Student: The target is a translation elongation factor-like protein from the Parcubacteria group.

Target sequence: MAEKKEQKIADVTHIYGQIKVAILHILKPLGEGQTIHFKGHTTDFTQQVESMQIEHEQVQKVKKGDDIGLKVDKDVRVGDEVFLVEE

Starting antibody Fv: VH: EVQLVESGAEVKKPGSSVKVSCMASGGNFDRQVSSWVRQAPGQGLEWMGGILPFLDIRNYAQKFQGRVTITADASTSTVYMELSSLRSEDTAVYYCARPSSDFSPSSDNDAMDVWGQGTTVTVSS VL: QSALTQPASLSGSPGQSITISCSGSSSNIGAFDSVSWYQQHPGKAPKLIIYDVSKRPSGVSDRLSGSKSGTTASLTISGLQAEDEADYYCSSDDISDGLVFGGGTKLTVL

Predicted complex (target, then binder):
């Protein structure tokens, strides 16, 4: 494994499968355009943050304590962890 | 207890549009996906699309992409489905449907437990 | 053409068990654990009887059970009764189409 560490920045708390949306509870700041890594028992993939939504509003940055909707590229599950991919 | 009440039957000409409403009473309108499912006479069920109101995010089946628009009005707890460029093949019963509650945190929770009574749309010349 | 394939019709006698198949693909049943089953009596809206492959909503008889293996889901109805005569539809999330239904199975209880 590379010695570089990814910081955990969110947990997946809910999933809307028909519309391919996950709800993330944010633990650390996250911005549009950053790359995140979903990790869980059956989950291991990366994607860019393209659009984040809070209560009918698209937002470009989010902070600790926010609950956000995010379109996901692949299947995720409640309890999966989300990490920021730094480079 | 969640109930879904749809608007009344419609008779439309080919080439026109129809907009069906679905008013929810009870439940968590804002945080559940409301879906539209249609059934032509003697045919099976077809999922048309769904909307998650509090995020204003929607998805459509490929078959209806470009012809269907699904919207929500949180102030009236109502979801709308508009289908344009109507053809005779669009004659069907149109249902709105959604979950009554979360069934499982580990699932997609997209099962449709509560259904409207159905709205008959007839497309004829 | 339905994304999920079901037999068009099945029949059974009271007291028997029957199994309705629902064949999908790696883009739906194979990719998700989101299989639902719906029962529809004539003139009525569909009723959810199974969700998340094998779970029953409150009030649904334990005579009904669901399972999947690979890309095929199954609904089993044991101890067939007259009221089981209905149309049955499977559904699954789908990578491309959000949610897809099977073509439906007409179950006759003879």
């Amino acid at each position: 494994m590379a010695e570089k560490k990814e910081q955990k920045i969110a947990d997946v708390t809910h999933i809307y499968g028909q519309i391919k949306v996950a709800i993330l509870h944010i633990l650390k700041p996250l911005g549009e355009g950053q790359t995140i890594h979903f990790k869980g028992h059956t989950t291991d993939f990366t994607q860019q943050v393209e659009s984040m939504q809070i209560e009918h509003e698209q937002v470009q940055k989010v902070k600790k304590g926010d609950d956000i909707g995010l379109k996901v590229d692949k299947d995720v599950r409640v309890g999966d962890e989300v990490f920021l991919v730094e480079e | 207890e969640v109930q879904l009440v749809e608007s009344g039957a419609e008779v439309k000409k080919p080439g026109s549009s129809v907009k069906v409403s679905c008013m929810a009473s009870g439940g968590n309108f804002d945080r559940q996906v409301s879906s539209w499912v249609r059934q032509a006479p003697g045919q099976g069920l077809e999922w048309m699309g769904g909307i998650l109101p509090f995020l204003d995010i929607r998805n459509y089946a490929q078959k209806f992409q470009g012809r269907v628009t699904i919207t929500a009005d949180a102030s009236t707890s109502t979801v709308y489905m508009e289908l344009s460029s109507l053809r005779s093949e669009d004659t069907a019963v149109y249902y709105c449907a959604r979950p009554s509650s979360d069934f499982s945190p580990s699932s997609d929770n997209d099962a449709m437990d509560v259904w409207g009574q159905g709205t008959t749309v007839t497309v004829s010349s | 053409q339905s994304a999920l394939t079901q037999p068009a019709s099945l029949s059974g006698s009271p007291g028997q068990s029957i199994t309705i198949s629902c064949s999908g693909s790696s883009s739906n049943i194979g990719a998700f654990d989101s299989v639902s089953w719906y029962q529809q009596h004539p003139g009525k809206a569909p009723k959810l009887i199974i969700y998340d492959v094998s779970k029953r909503p409150s009030g649904v008889s334990d005579r009904l059970s669901g399972s999947k293996s690979g890309t095929t889901a199954s609904l089993t109805i044991s101890g067939l009764q007259a009221e089981d005569e209905a149309d049955y539809y499977c559904s699954s999330d789908d990578i491309s189409d959000g949610l897809v239904f099977g073509g439906g199975t007409k179950l006759t209880v003879l």

Tutor: All structures and binding changes here are computed predictions, with no measurement to confirm them.

Student: Numbering each chain sequentially, is VH Ile57Leu expected to keep, gain or lose binding?

Tutor: Likely to gain, and it becomes the working design. In CDR-H2, isoleucine rests against target Ile19, Val21 and Gln53. Leucine keeps only Val21 and Gln53, and VH Leu55 loses target Gly69. Its different branching may fit better, but the contacts don't explain the gain.

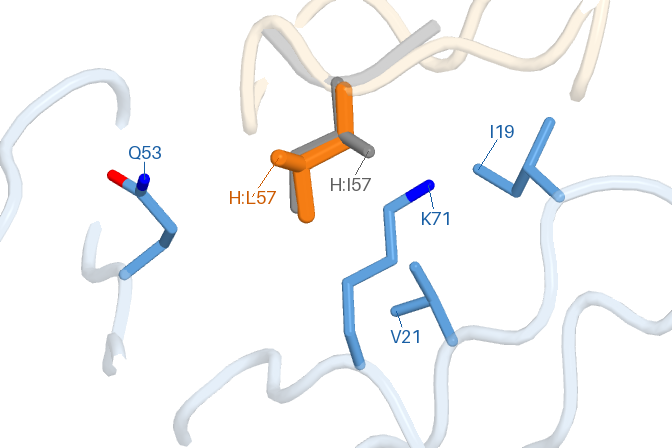
VH Ile57Leu beside target Ile19, Val21 and Gln53, with the old side chain gray, the new one orange and target residues blue. Dashes in these pictures mark polar contacts in a single prediction; the text follows the consensus of the predictions, so the two can differ.

Student: Do VH Leu55Tyr and Asp108Thr together reduce predicted binding?

Tutor: No, predicted binding holds, so the working design stands. Leu55 meets target Gln53, and the larger tyrosine adds Ile23, Ile68 and Gly69. In CDR-H3, Thr108 forms a backbone hydrogen bond with target Gly17, and VH Asn109 bonds to target Ile15. However, VH Arg31 loses its salt bridge to target Glu55, and VH Ser35 its bond to target Gln18. Gains and losses may cancel.

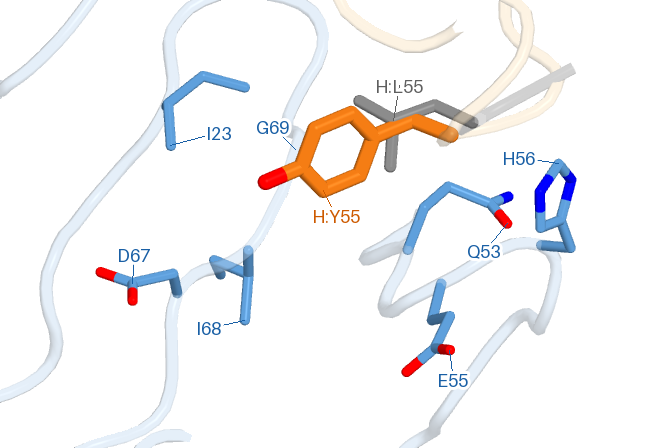
VH Leu55Tyr with target Ile23, Gln53, Ile68 and Gly69.

Student: How would modelled binding shift with VH Arg31Lys?

Tutor: It would probably not shift, and we keep arginine. This CDR-H1 residue still bonds to target Tyr16 through its backbone, but lysine misses the salt bridge to target Glu55. That charge pair appears dispensable.

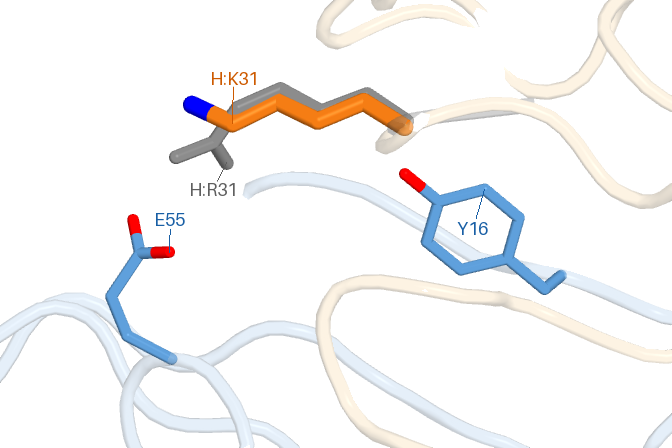
VH Arg31Lys with target Tyr16 and Glu55.

Student: Would VH Asp110Asn with VL Ile95Phe be predicted to bind more weakly or more strongly?

Tutor: Probably neither, so both are left out. Asp110 hydrogen-bonds to the backbone of target Gly17 and Gln18, whereas neutral asparagine simply leans on Gln18. In CDR-L3, Ile95 grazes target Lys20, while phenylalanine makes a backbone bond to it and reaches Lys74, perhaps compensating.

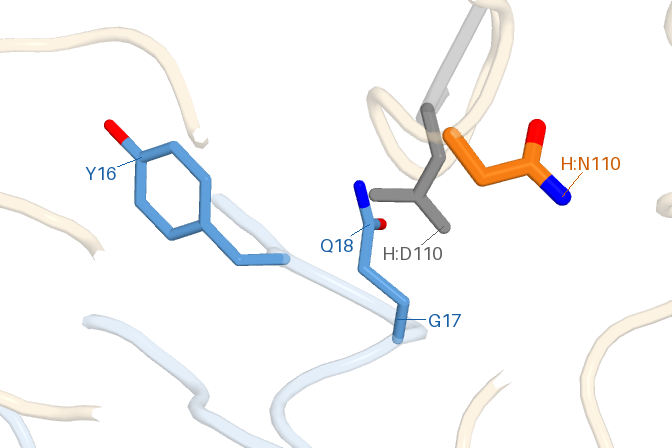
VH Asp110Asn with target Tyr16, Gly17 and Gln18.

Student: What is expected of VH Phe54Ser with Asp56Ser?

Tutor: They are predicted to lose binding and are dropped. Phe54 lies against target Glu55 and bonds backbone to backbone with target His56; little serine hardly reaches either. VH position 56 only brushes target His56 before and after. I suspect the lost bulk at 54, though this round doesn't isolate it.

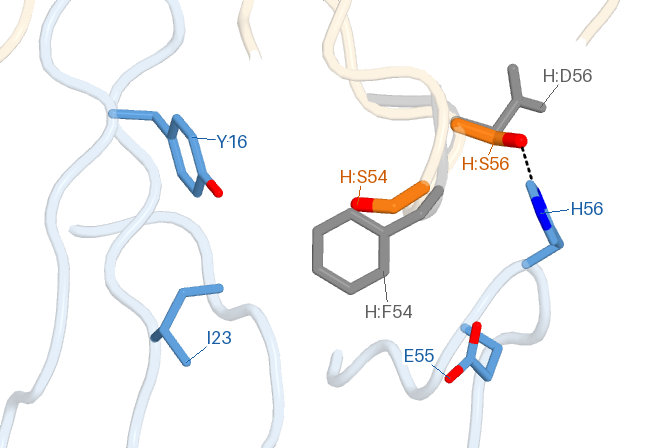
VH Phe54Ser and Asp56Ser with target Glu55 and His56.

Student: Is combining VH Ser35Asn and VL Ile95Ser expected to reduce binding?

Tutor: No, it is predicted to increase it, and both join the working design. Serine and asparagine at VH 35 each hydrogen-bond to target Gln18, though the longer amide might do so more comfortably. VL 95 stays marginal near target Lys20, and VL Leu99 loses contact with Gln18. The contacts give no clear cause, so neither replacement gets sole credit.

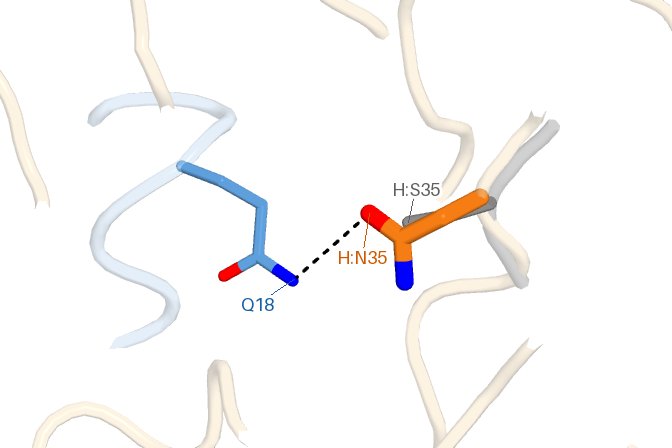
VH Ser35Asn with target Gln18.

Student: How would computed binding respond to VL Phe32Tyr and Asp93Leu?

Tutor: It would probably strengthen, and both carry forward. In CDR-L1, either ring rests against target Asp75. In CDR-L3, Asp93 contacts target Gly17, and leucine extends that to Gln18. Covering this helical turn with a nonpolar side chain may avoid the cost of burying a charge, though tyrosine could contribute too.

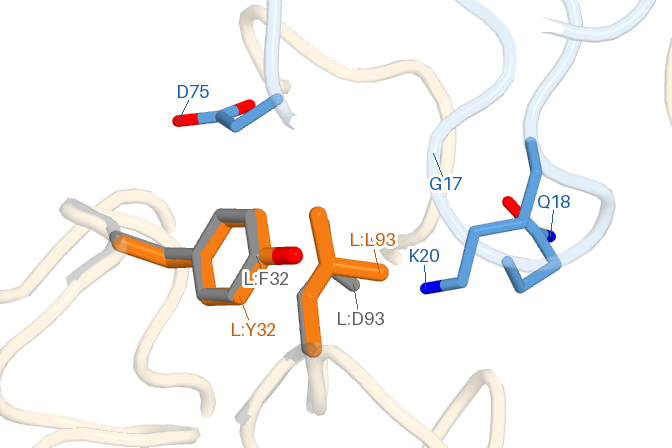
VL Phe32Tyr and Asp93Leu with target Gly17, Gln18 and Asp75.

Student: Would predicted binding be weaker or stronger with VL Leu93Pro and Ser95Gln?

Tutor: Weaker, most likely, so we discard them. Leucine covers target Gly17 and Gln18, but proline holds no lasting contact and may distort the loop. Gln95 gains a hydrogen bond to target Asp75 that serine lacks, apparently too little to compensate.

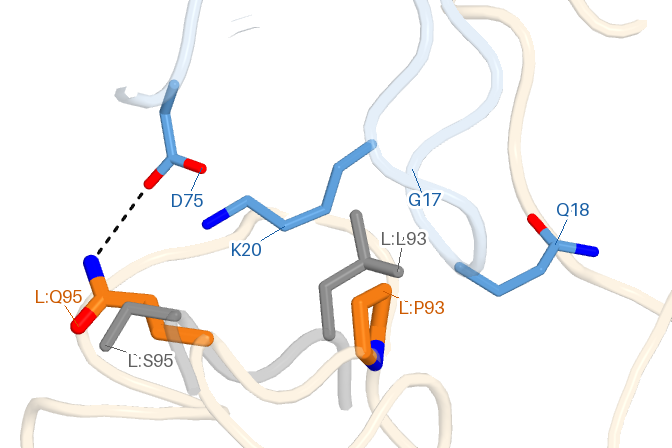
VL Leu93Pro and Ser95Gln with target Gly17, Gln18 and Asp75.

Student: Is VL Ser95Glu with Gly98Arg expected to keep, gain or lose binding?

Tutor: Likely to lose it, leaving the working design unchanged. Position 95 stays peripheral. Gly98 scarcely meets the target, whereas arginine bonds to target Gly17, presses against Gln18 and Lys20, and forms a salt bridge with Asp75. Yet it brings positive charge beside Lys20, and VL Asp94 loses its backbone bond to that lysine. Repulsion and crowding may outweigh the new contacts.

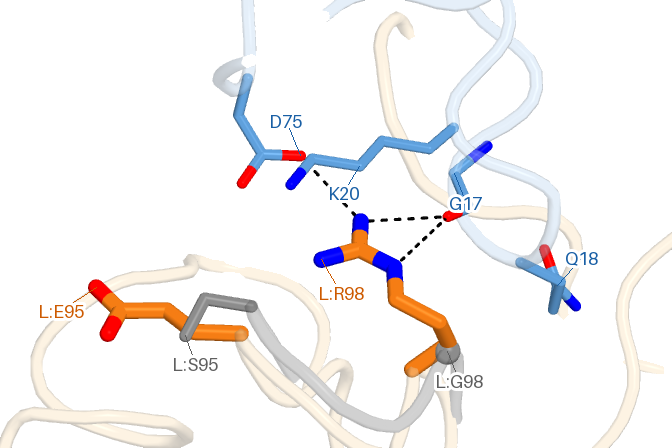
VL Ser95Glu and Gly98Arg with target Gly17, Gln18, Lys20 and Asp75.

Student: Does VH Pro53Lys reduce modelled binding?

Tutor: No, it holds in the prediction, and proline stays. The backbone bond from 53 to target His56 disappears, as does the VH Arg31 salt bridge. Neighbors seem to cover for one another, with VH Leu55 taking over target Glu55 from VH Phe54, and VH Leu57 taking over target Ile19 from VH Leu52.

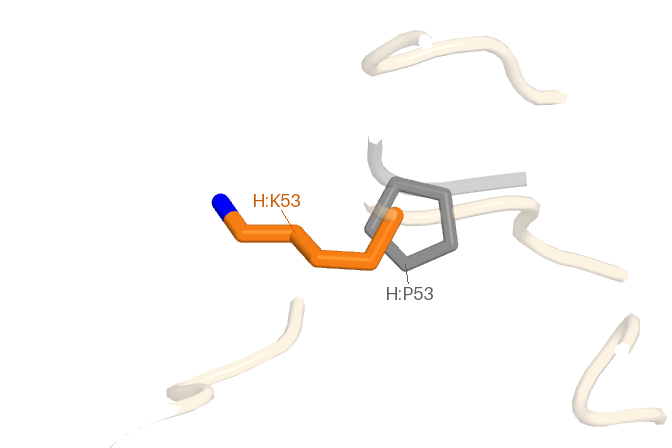
VH Pro53Lys, with no target residue near enough to be drawn.

Student: How would VH Leu52Ile with Asp110Ser shift predicted binding?

Tutor: Probably not at all, so neither is adopted. Leu52 touches target Tyr16 and Ile19. Isoleucine keeps only Tyr16, but VH Phe54 gains Tyr16 and VH Leu55 gains target Gly69. In this working design Asp110 only skims target Gln18, as does serine, so little seems at stake there.

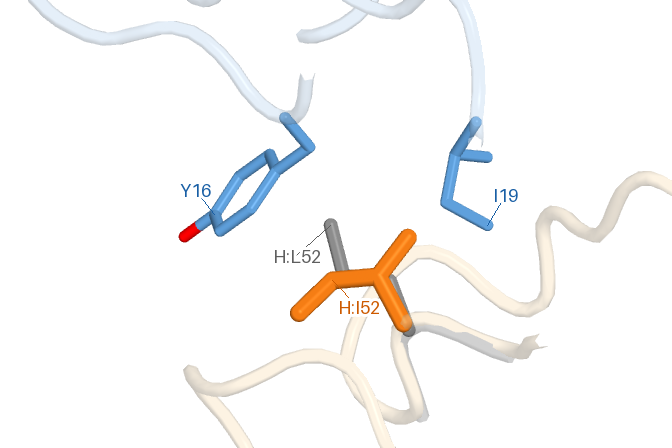
VH Leu52Ile with target Tyr16 and Ile19.

Student: Would computed binding be weaker or stronger with VH Asp30Glu and Phe54Leu?

Tutor: Roughly equal, most likely, and the working design stands. The longer Glu30 reaches target His56 with a hydrogen bond, while VH Arg31 loses its salt bridge. Leu54 preserves both phenylalanine's contact with target Glu55 and its backbone bond to His56. Compared with serine, this suggests that nonpolar bulk matters more than an aromatic ring.

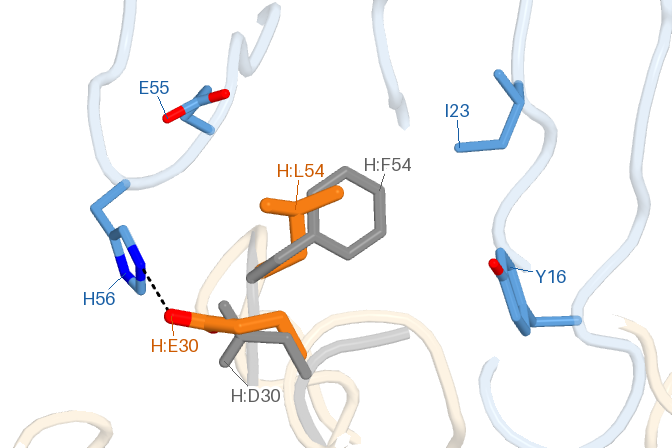
VH Asp30Glu and Phe54Leu with target Glu55 and His56.

Student: What is the expectation for VH Leu57Asp?

Tutor: It is expected to lose binding, so leucine stays. Aspartate still meets target Val21 but gives up Gln53, although VH Leu55 gains a backbone bond there. A charge against nonpolar valine probably sheds water for little return.

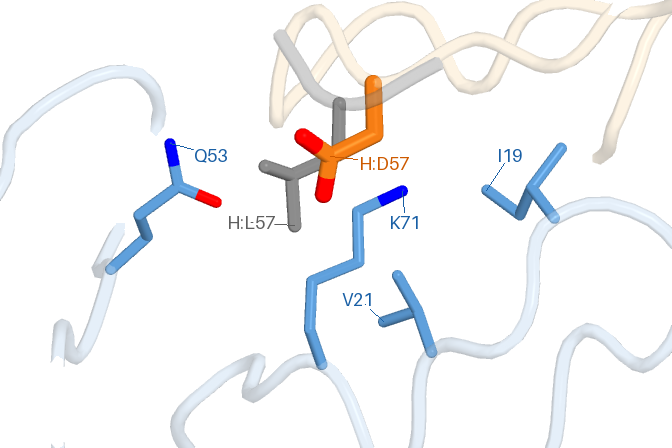
VH Leu57Asp with target Ile19, Val21 and Gln53.

Student: Are VH Arg31Trp and Asp108Ile expected to reduce binding?

Tutor: Yes, they are predicted to, and both are set aside. Tryptophan keeps the backbone bond to target Tyr16 but loses the Glu55 salt bridge. Asp108 by now bonds through its backbone to target Gly17, and isoleucine loses that. Since Lys31 tolerates losing the bridge, I suspect position 108 or tryptophan's bulk.

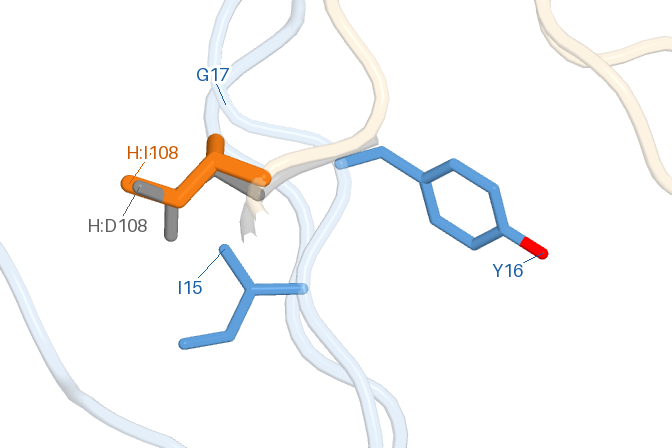
VH Asp108Ile with target Ile15, Tyr16 and Gly17.

Student: How would modelled binding shift with VH Leu57His and VL Tyr32Val?

Tutor: It would likely weaken, so we keep neither. Histidine retains leucine's contacts with target Val21 and Gln53 and adds a hydrogen bond to Gln53, but VH Arg58 loses its backbone bond to target Lys71. Valine hardly reaches target Asp75, where tyrosine's ring rests. Either replacement could be responsible.

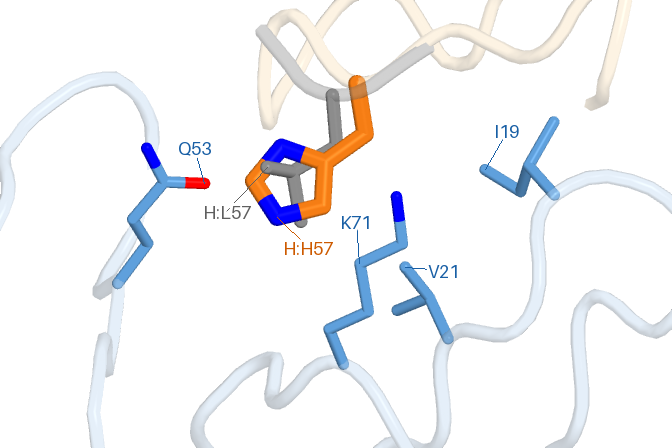
VH Leu57His with target Val21, Gln53 and Lys71.

Student: Which design is best overall?

Tutor: The one carrying VH Ile57Leu and Ser35Asn with VL Phe32Tyr, Asp93Leu and Ile95Ser. It is predicted to bind far better than the start, with a confidently modelled interface.

Final sequence: VH: EVQLVESGAEVKKPGSSVKVSCMASGGNFDRQVSNWVRQAPGQGLEWMGGILPFLDLRNYAQKFQGRVTITADASTSTVYMELSSLRSEDTAVYYCARPSSDFSPSSDNDAMDVWGQGTTVTVSS VL: QSALTQPASLSGSPGQSITISCSGSSSNIGAYDSVSWYQQHPGKAPKLIIYDVSKRPSGVSDRLSGSKSGTTASLTISGLQAEDEADYYCSSLDSSDGLVFGGGTKLTVL

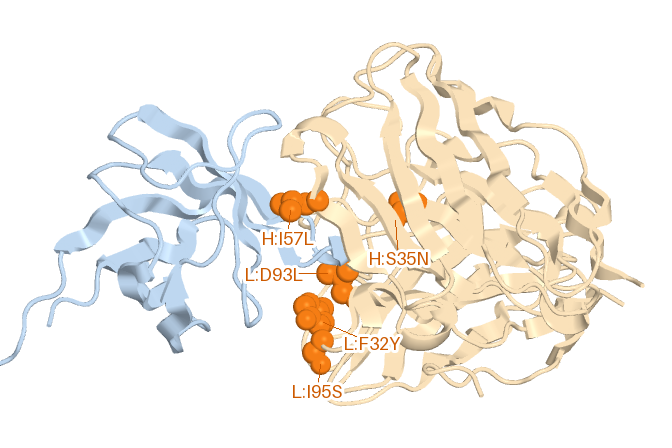
The final complex, with the target pale blue, the binder pale orange and side chains that differ from the start as orange spheres.

Student: What does this target want from a binder?

Tutor: The predictions favor enclosing target Tyr16 through Lys20. VH Val33 and Leu52 supply nonpolar cover for Tyr16 and Ile19. Target Gln18 takes hydrogen bonds from the amides of VH Asn35 and Asn59, with VH Trp47 and VL Leu93 alongside. Backbone bonds from VH 31, VH 108 and VL 94 hold target Tyr16, Gly17 and Lys20.

Around that center, they favor leucine at VH 57 against target Val21 and Gln53, a sizable nonpolar residue at VH 54 against target Glu55, and an aromatic ring at VL 32 against target Asp75.

They disfavor aspartate at VH 57. With less certainty, since these come in pairs, they also disfavor shrinking VH 54 or VL 32, proline at VL 93, arginine at VL 98, and tryptophan at VH 31 with isoleucine at VH 108. An extra hydrogen bond or salt bridge does not ensure better predicted binding when existing contacts are lost.